Designing a small helical binder for a catalase-related peroxidase

An asparagine is the landmark of this site on the target, a catalase-related peroxidase: it hydrogen-bonds to two different helices of the starting binder, which is 63 residues long. The structures and binding effects described here may be plausible, but all are computed, not measured.

Target sequence: MPLPTDEKLLALSNNLIQQFDTIFGEHPSFRPAHAKGTMLTGTFTPSEEAASLTRAPHVVRESTPVTVRFSNSTGLPLVPDTDPNADPRGMAIRFNLAEHSHTDIVSHSVDGFPVRTGDEFLELLRALASSDLAAPSDPKNPKPIEIFLGGHPAALAFVQTPKPAPSSFGRESYFGITAMRFINADGVVRYGRYRIVPEAGNEHLDAAAVAAKGPNYLFDELKERVAAGPVSFRILVQLANEGDVVDDATIHWPEDRRVVELGTIALTAPVTDDAHEQQRIIFDPIPRVDGIEPSDDPLLELRAAVYLISGRRRRSESAQ

Starting binder: SYERIGEILEEALDQGLFGALTSAFFIFLDENPDLSPEERKEAQENFRQFLRNYRRYMERRRS

Structure prediction before any mutation:
Amino acid sequence: MPLPTDEKLLALSNNLIQQFDTIFGEHPSFRPAHAKGTMLTGTFTPSEEAASLTRAPHVVRESTPVTVRFSNSTGLPLVPDTDPNADPRGMAIRFNLAEHSHTDIVSHSVDGFPVRTGDEFLELLRALASSDLAAPSDPKNPKPIEIFLGGHPAALAFVQTPKPAPSSFGRESYFGITAMRFINADGVVRYGRYRIVPEAGNEHLDAAAVAAKGPNYLFDELKERVAAGPVSFRILVQLANEGDVVDDATIHWPEDRRVVELGTIALTAPVTDDAHEQQRIIFDPIPRVDGIEPSDDPLLELRAAVYLISGRRRRSESAQ
Amino acid sequence: SYERIGEILEEALDQGLFGALTSAFFIFLDENPDLSPEERKEAQENFRQFLRNYRRYMERRRS
């Protein structure tokens, strides 16, 4: 009895509405986005070149303990890993500097954002809400979303970006999106964007391969992978040239820009009491350390506020 | 062209665009200091309407 063949999709859609309502008027126990996740521990080791870029404490030490959270997209804690809407994936890194001192990187498997400002995002939502997506296109009478995309090249580029399912969280690349100011010991400032690349190389699945996987295949695979050996990533920084736009996440820099390796993460074990620790930890997209500073990108302040409020709600639910 | 944009949008909707926009929506919505309470409520209502439009799109593609 196939009630709608989109039964999983309908369940995802209804759960998104419930999570949305929970965030604005309910008592949520989960993150409002990237709710399904798991954490590993390991070590960051800086490259020899990293000190020329920044004087940050984790770059000038021999090594730094890290906690890393991998996640699926959406606010659905039970979203199947096989669901197309579970992309993009997330990777959040905590560099544990001291008992009450840390710096974080928050990254996602899509390199970009559809709009620069909150007003532009409201306009995008209005266009989506007023568009009958099921109706055929009519060039003489384009849908509001088609008009929006025609007038917003960055949003169109975001829509065109492929979001393929990875074979592993350990075989996906993750991007910081917003520019950061890197400051070395001589006070030299460079703008850069994080690219976090897997040592094992990227691997993505086609639709048939994804269909053959279970709903937790990424989480099951990550557990097996880390038990068999370290799960490792290189942290790269793409550097801007003078004149590049450093306060707009919708604008990519040319591919010929210099790339500097900051160092390598090697993840070696699951976090003990992962579900509890996930409810407590609040990642901060703002670095808050000497040697790495935020740019003037308006998304950065908004992201930090969202993570703080989400974390306070999760901690309240955990204290029950 | 708008015909080409329509094709791009359809492919993207089949390939997880809704999930990506959901992530972006939560990043923006709750914590934009420049949004009035009325603007926040409108954004929530528009996202819910987008979800309904997305469900209709998916239902048609399965018929």

That asparagine is target Asn85. The binder's first helix lies along target Glu146 and Leu156, its second meets target Phe20, Phe113 and Phe121, and its third follows the target from Leu125 to Ala134. Each step mutates the parent sequence, meaning the best binder so far, and is judged against it.

If aspartate 34 to tyrosine is applied to the binder, binding is predicted to go up. The aspartate, in the loop after the second helix, has no stable partner on the target. The tyrosine hydrogen-bonds to target Glu301 and rests against target Leu302, so it probably helps by offering both a hydrogen-bond donor and a nonpolar ring. This variant becomes the parent sequence.

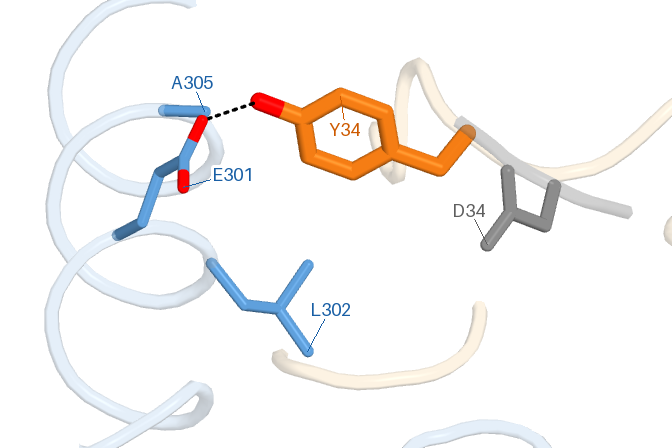
Aspartate 34 to tyrosine, with the old side chain gray, the new one orange, and target Glu301, Leu302 and Ala305 blue. In every panel, a dashed line is a polar contact in that particular model; the text follows the consensus of the predictions, so the two can differ.

Isoleucine 8 to tyrosine with glutamate 31 to leucine is favorable for predicted binding. In the first helix, Tyr8 keeps target Gln160 but loses Leu156. In the second, position 31 gives up a salt bridge to target Arg313, keeps Ile309 and adds Val306, nonpolar neighbors that suit leucine. The binder also shifts, and neither mutation can be credited alone. Both carry forward.

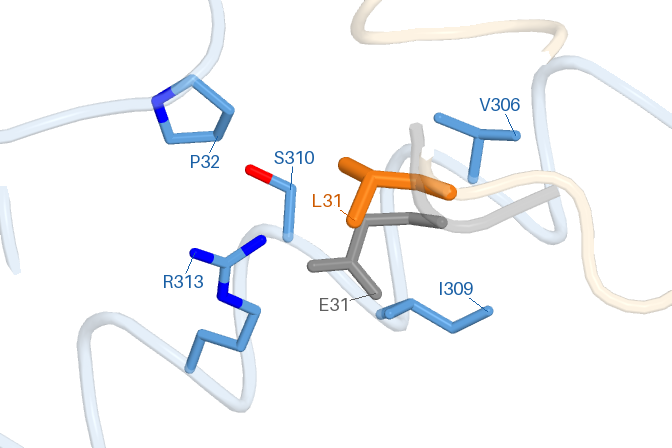
Glutamate 31 to leucine, with target Val306, Ile309 and Arg313.

Should the binder carry glycine 19 to threonine and arginine 48 to histidine, its predicted affinity will fall sharply. Gly19, in the second helix, lies lightly against target Ser73, Thr74, Asn85 and their neighbors; threonine grazes only Pro84 and Asn85, and the binder moves, perhaps to make room. In the third helix, position 48 loses its hydrogen bond to target Gln19. Either change could be responsible, and neither is kept.

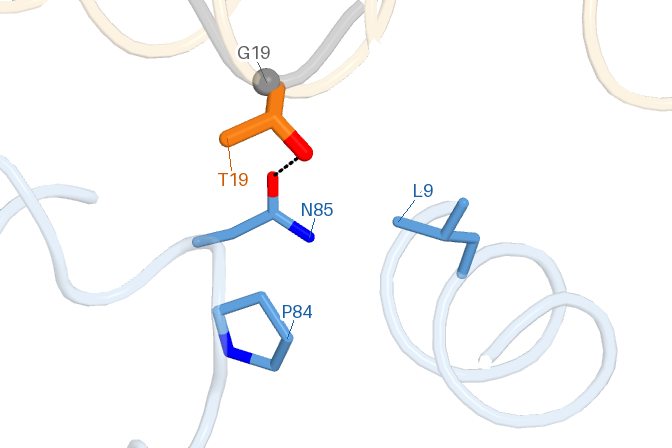
Glycine 19 to threonine near target Pro84 and Asn85, with the old binder overlaid on the new pose.

The computed verdict on asparagine 46 to arginine with asparagine 53 to phenylalanine is much weaker binding. In the third helix, Asn53 hydrogen-bonds to the target backbone at Leu128, Ala129 and Ser131, which a phenylalanine ring cannot do. Arg46 gains a bond to the backbone of target Leu122 but brings its positive charge close to target Arg126. Lost bonds and repulsion may both contribute, and the parent sequence stands.

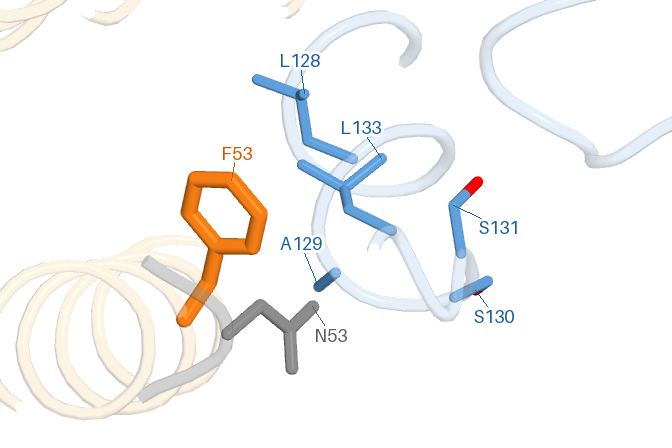
Asparagine 53 to phenylalanine, with target Leu128, Ala129, Ser131 and Leu133.

If tyrosine 8 to isoleucine and serine 36 to proline are introduced, the predicted verdict is improvement. The restored Ile8 regains target Leu156 alongside Gln160. Pro36 only brushes target Arg303, where serine had no lasting contact, though proline may stiffen this binder loop. The binder resettles, bringing its Leu21 onto target Leu128. The two effects cannot be separated, and both mutations enter the parent sequence.

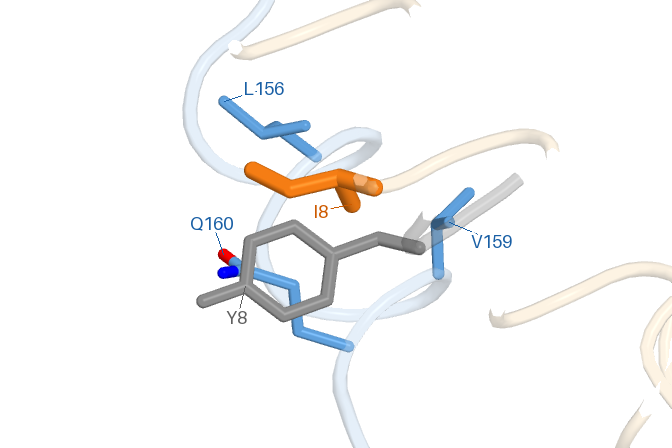
Tyrosine 8 to isoleucine, with target Leu156, Val159 and Gln160.

For the leucine 51 to glutamine variant, we'd expect weaker binding than the parent sequence's. From the third helix, Leu51 covers target Ile17 and Phe20. Glutamine touches target Phe24 instead, and binder Phe47 also loses Phe20. A polar amide seems a poor cover for this oily patch, so leucine stays.

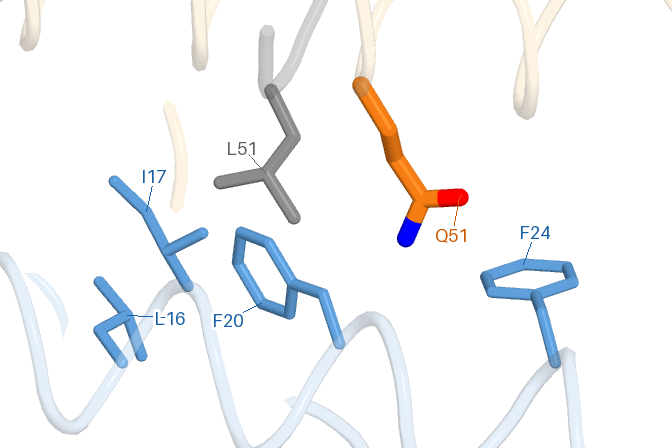
Leucine 51 to glutamine, with target Ile17, Phe20 and Phe24.

If isoleucine 8 to methionine and proline 37 to valine are applied, modelled binding drops steeply. Met8 meets the same target residues as isoleucine, Leu156 and Gln160, and position 37 makes no persistent contact either way. These contacts do not explain the drop. Proline may help start the binder's third helix, but this step does not test that alone. Both mutations are discarded.

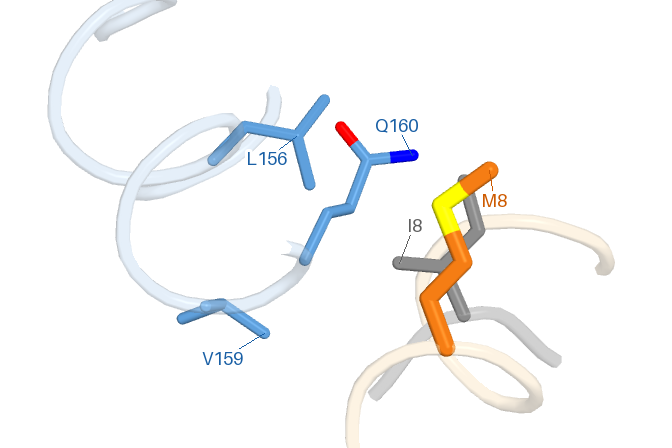
Isoleucine 8 to methionine, with target Leu156, Val159 and Gln160.

Leucine 9 to valine with arginine 48 to histidine is predicted to be unfavorable for binding. Position 9, in the first helix, has only glancing contacts, and valine retains just the one with target Leu149. His48 touches target Phe20 and replaces a salt bridge to target Asp21 with a hydrogen bond. Histidine is mostly uncharged, so the lost charge pairing is one plausible cost. The parent sequence is unchanged.

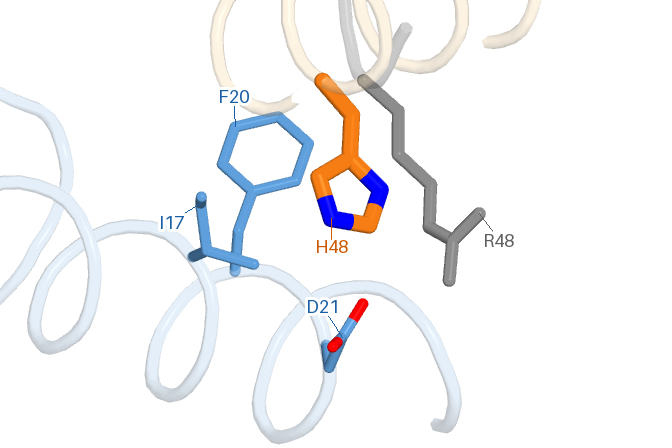
Arginine 48 to histidine, with target Ile17, Phe20 and Asp21.

Should the binder carry glycine 19 to asparagine, its computed affinity will fall a long way. In the current parent sequence, the Gly19 backbone hydrogen-bonds to target Ser73 and Asn85. Asparagine keeps the bond to Asn85 but loses Ser73, and the binder shifts. As with threonine, a side chain appears to obstruct the close approach that glycine allows. Glycine remains.

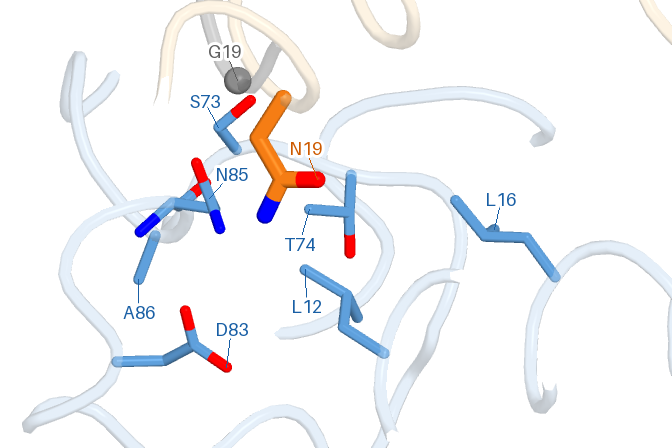
Glycine 19 to asparagine, with target Ser73, Thr74 and Asn85.

The predicted verdict on tyrosine 57 to phenylalanine is steady binding. Either ring, late in the third helix, lies against target Leu133, which suggests that the hydroxyl adds little. With no clear gain, the parent sequence keeps tyrosine.

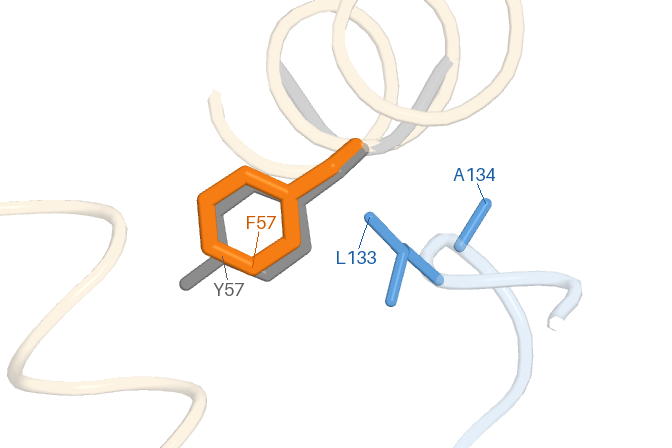
Tyrosine 57 to phenylalanine, with target Leu133 and Ala134.

If glutamine 44 to arginine is introduced, the expected result is severely impaired binding. Gln44, in the third helix, leans on target Phe24 and hydrogen-bonds to the backbone of target Pro28. Arginine reaches target Phe20 and Phe24 but loses that bond, and it finds no acidic partner there. The shorter, neutral amide probably fits better, and it is retained.

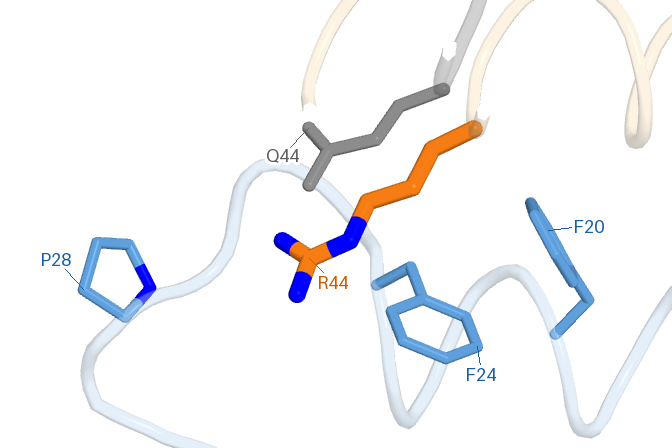
Glutamine 44 to arginine, with target Phe20, Phe24 and Pro28.

For leucine 31 to tryptophan with tyrosine 54 to serine, we'd expect far weaker binding than the parent sequence's. Leu31 now sits against target Pro285 and Leu299, with a backbone-to-backbone hydrogen bond to Glu301. The bulkier tryptophan keeps Leu299 and reaches target Phe113 and Thr178, but loses that bond. In the third helix, Ser54 looks too short to keep tyrosine's bond to target Asn85. Either loss could matter, and the pair is dropped.

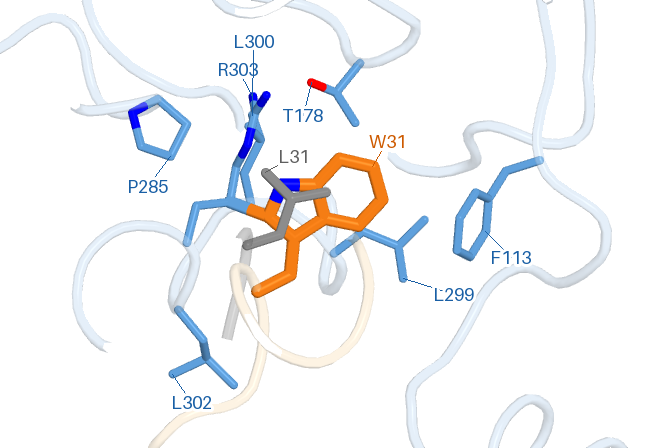
Leucine 31 to tryptophan, with target Phe113, Thr178, Pro285 and Leu299.

If arginine 60 to methionine is applied, predicted binding stays about flat. Both side chains touch target Ala134 from the far end of the third helix, so the charge seems unimportant to this contact. Arginine stays in the parent sequence.

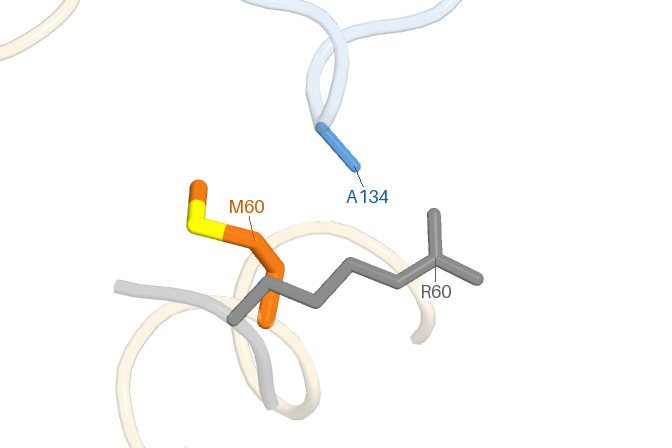
Arginine 60 to methionine, with target Ala134.

Aspartate 14 to isoleucine with alanine 43 to tryptophan is strongly unfavorable for modelled binding. Position 14, in the first helix, only skims the target before and after. In the third helix, Ala43 grazes target Leu122 and Leu125, whereas tryptophan presses on both, adds Phe121 and bonds to the Gly118 backbone. Yet the binder shifts, and its Phe25 loses target Leu125. The large ring may disturb more than it adds, though this step does not isolate it. Neither mutation is kept.

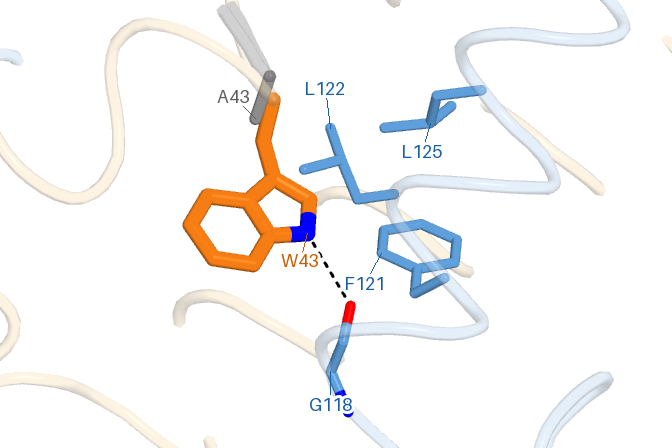
Alanine 43 to tryptophan, with target Gly118, Phe121, Leu122 and Leu125.

Should the binder carry phenylalanine 25 to valine and asparagine 32 to aspartate, its affinity is expected to fall greatly. Phe25, in the second helix, spans target Phe24, Phe121 and Leu125, while valine reaches only Phe121. In the following loop, Asp32 touches target Leu302 but loses asparagine's bond to the Leu299 backbone, perhaps because a carboxylate cannot donate one. The binder moves as well, and the parent sequence stands.

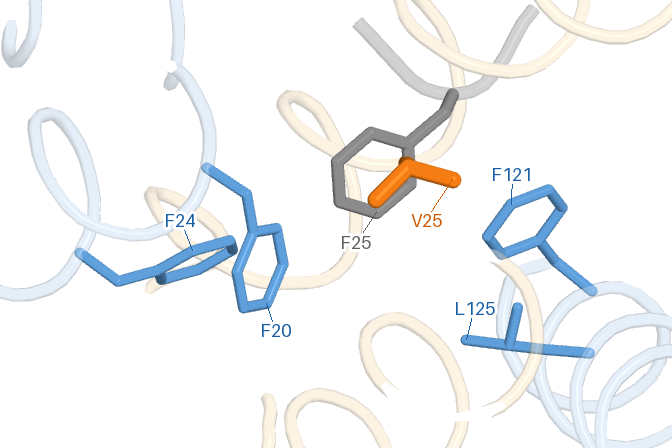
Phenylalanine 25 to valine, with target Phe24, Phe121 and Leu125.

The computed verdict on isoleucine 5 to tyrosine with aspartate 14 to alanine is weaker binding. In the first helix, position 5 keeps target Glu146 but trades Leu149 for Gly150, possibly a poorer nonpolar fit. Position 14 loses its faint contact with target Pro84, and binder Phe26 comes away from target Phe24 and Pro32. The cost cannot be assigned to one mutation, and both are set aside.

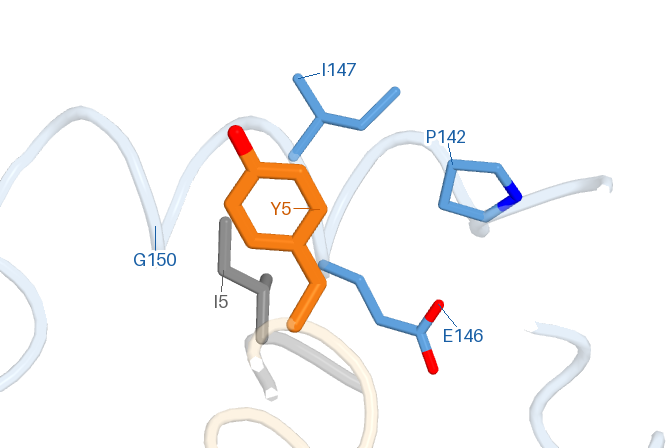
Isoleucine 5 to tyrosine near target Glu146 and Gly150, with the old binder overlaid on the new pose.

The best design overall comes from the fifth step and carries glutamate 31 to leucine, aspartate 34 to tyrosine and serine 36 to proline, with position 8 back at isoleucine. It is predicted to bind far better than the start, with a confidently modelled interface, although Tyr34 no longer holds the contacts it first made.

Final binder: SYERIGEILEEALDQGLFGALTSAFFIFLDLNPYLPPEERKEAQENFRQFLRNYRRYMERRRS

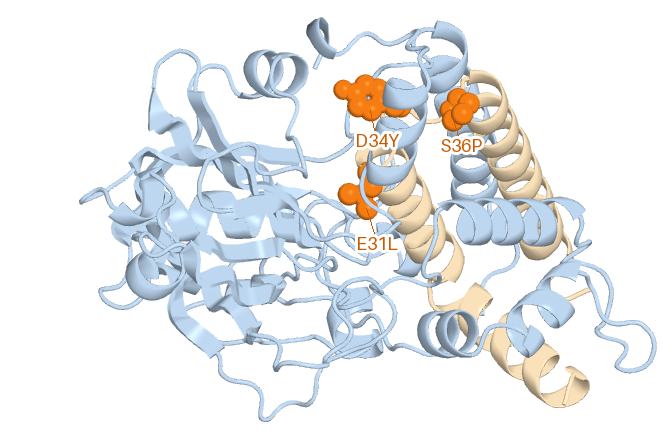
The final complex, with the target pale blue, the binder pale orange and the side chains that differ from the start as orange spheres.

For this target, the predictions favor a binder that covers nonpolar patches with side chains of matching size. Binder Phe25 spans target Phe24, Phe121 and Leu125, binder Leu51 covers target Ile17 and Phe20, and binder Leu31 meets target Pro285 and Leu299. Isoleucines at 5 and 8 seat the first helix. Of these, only Leu51 is tested alone. Tyrosine is preferred to aspartate at loop position 34, while positions 57 and 60 tolerate replacements that preserve their packing.

The predictions also favor precise polar contacts, most clearly glycine at binder position 19, against target Ser73 and Asn85, and glutamine at 44, bonded to the target backbone. Paired mutations give more tentative support to the binder's backbone-binding Asn32 and Asn53, its Tyr54 facing target Asn85, and its Arg48 facing target Asp21. They argue against a side chain at 19, a polar residue at 51 and arginine at 44, and less certainly against a small residue at 25, tryptophan at 31 or 43, and a positive charge beside target Arg126.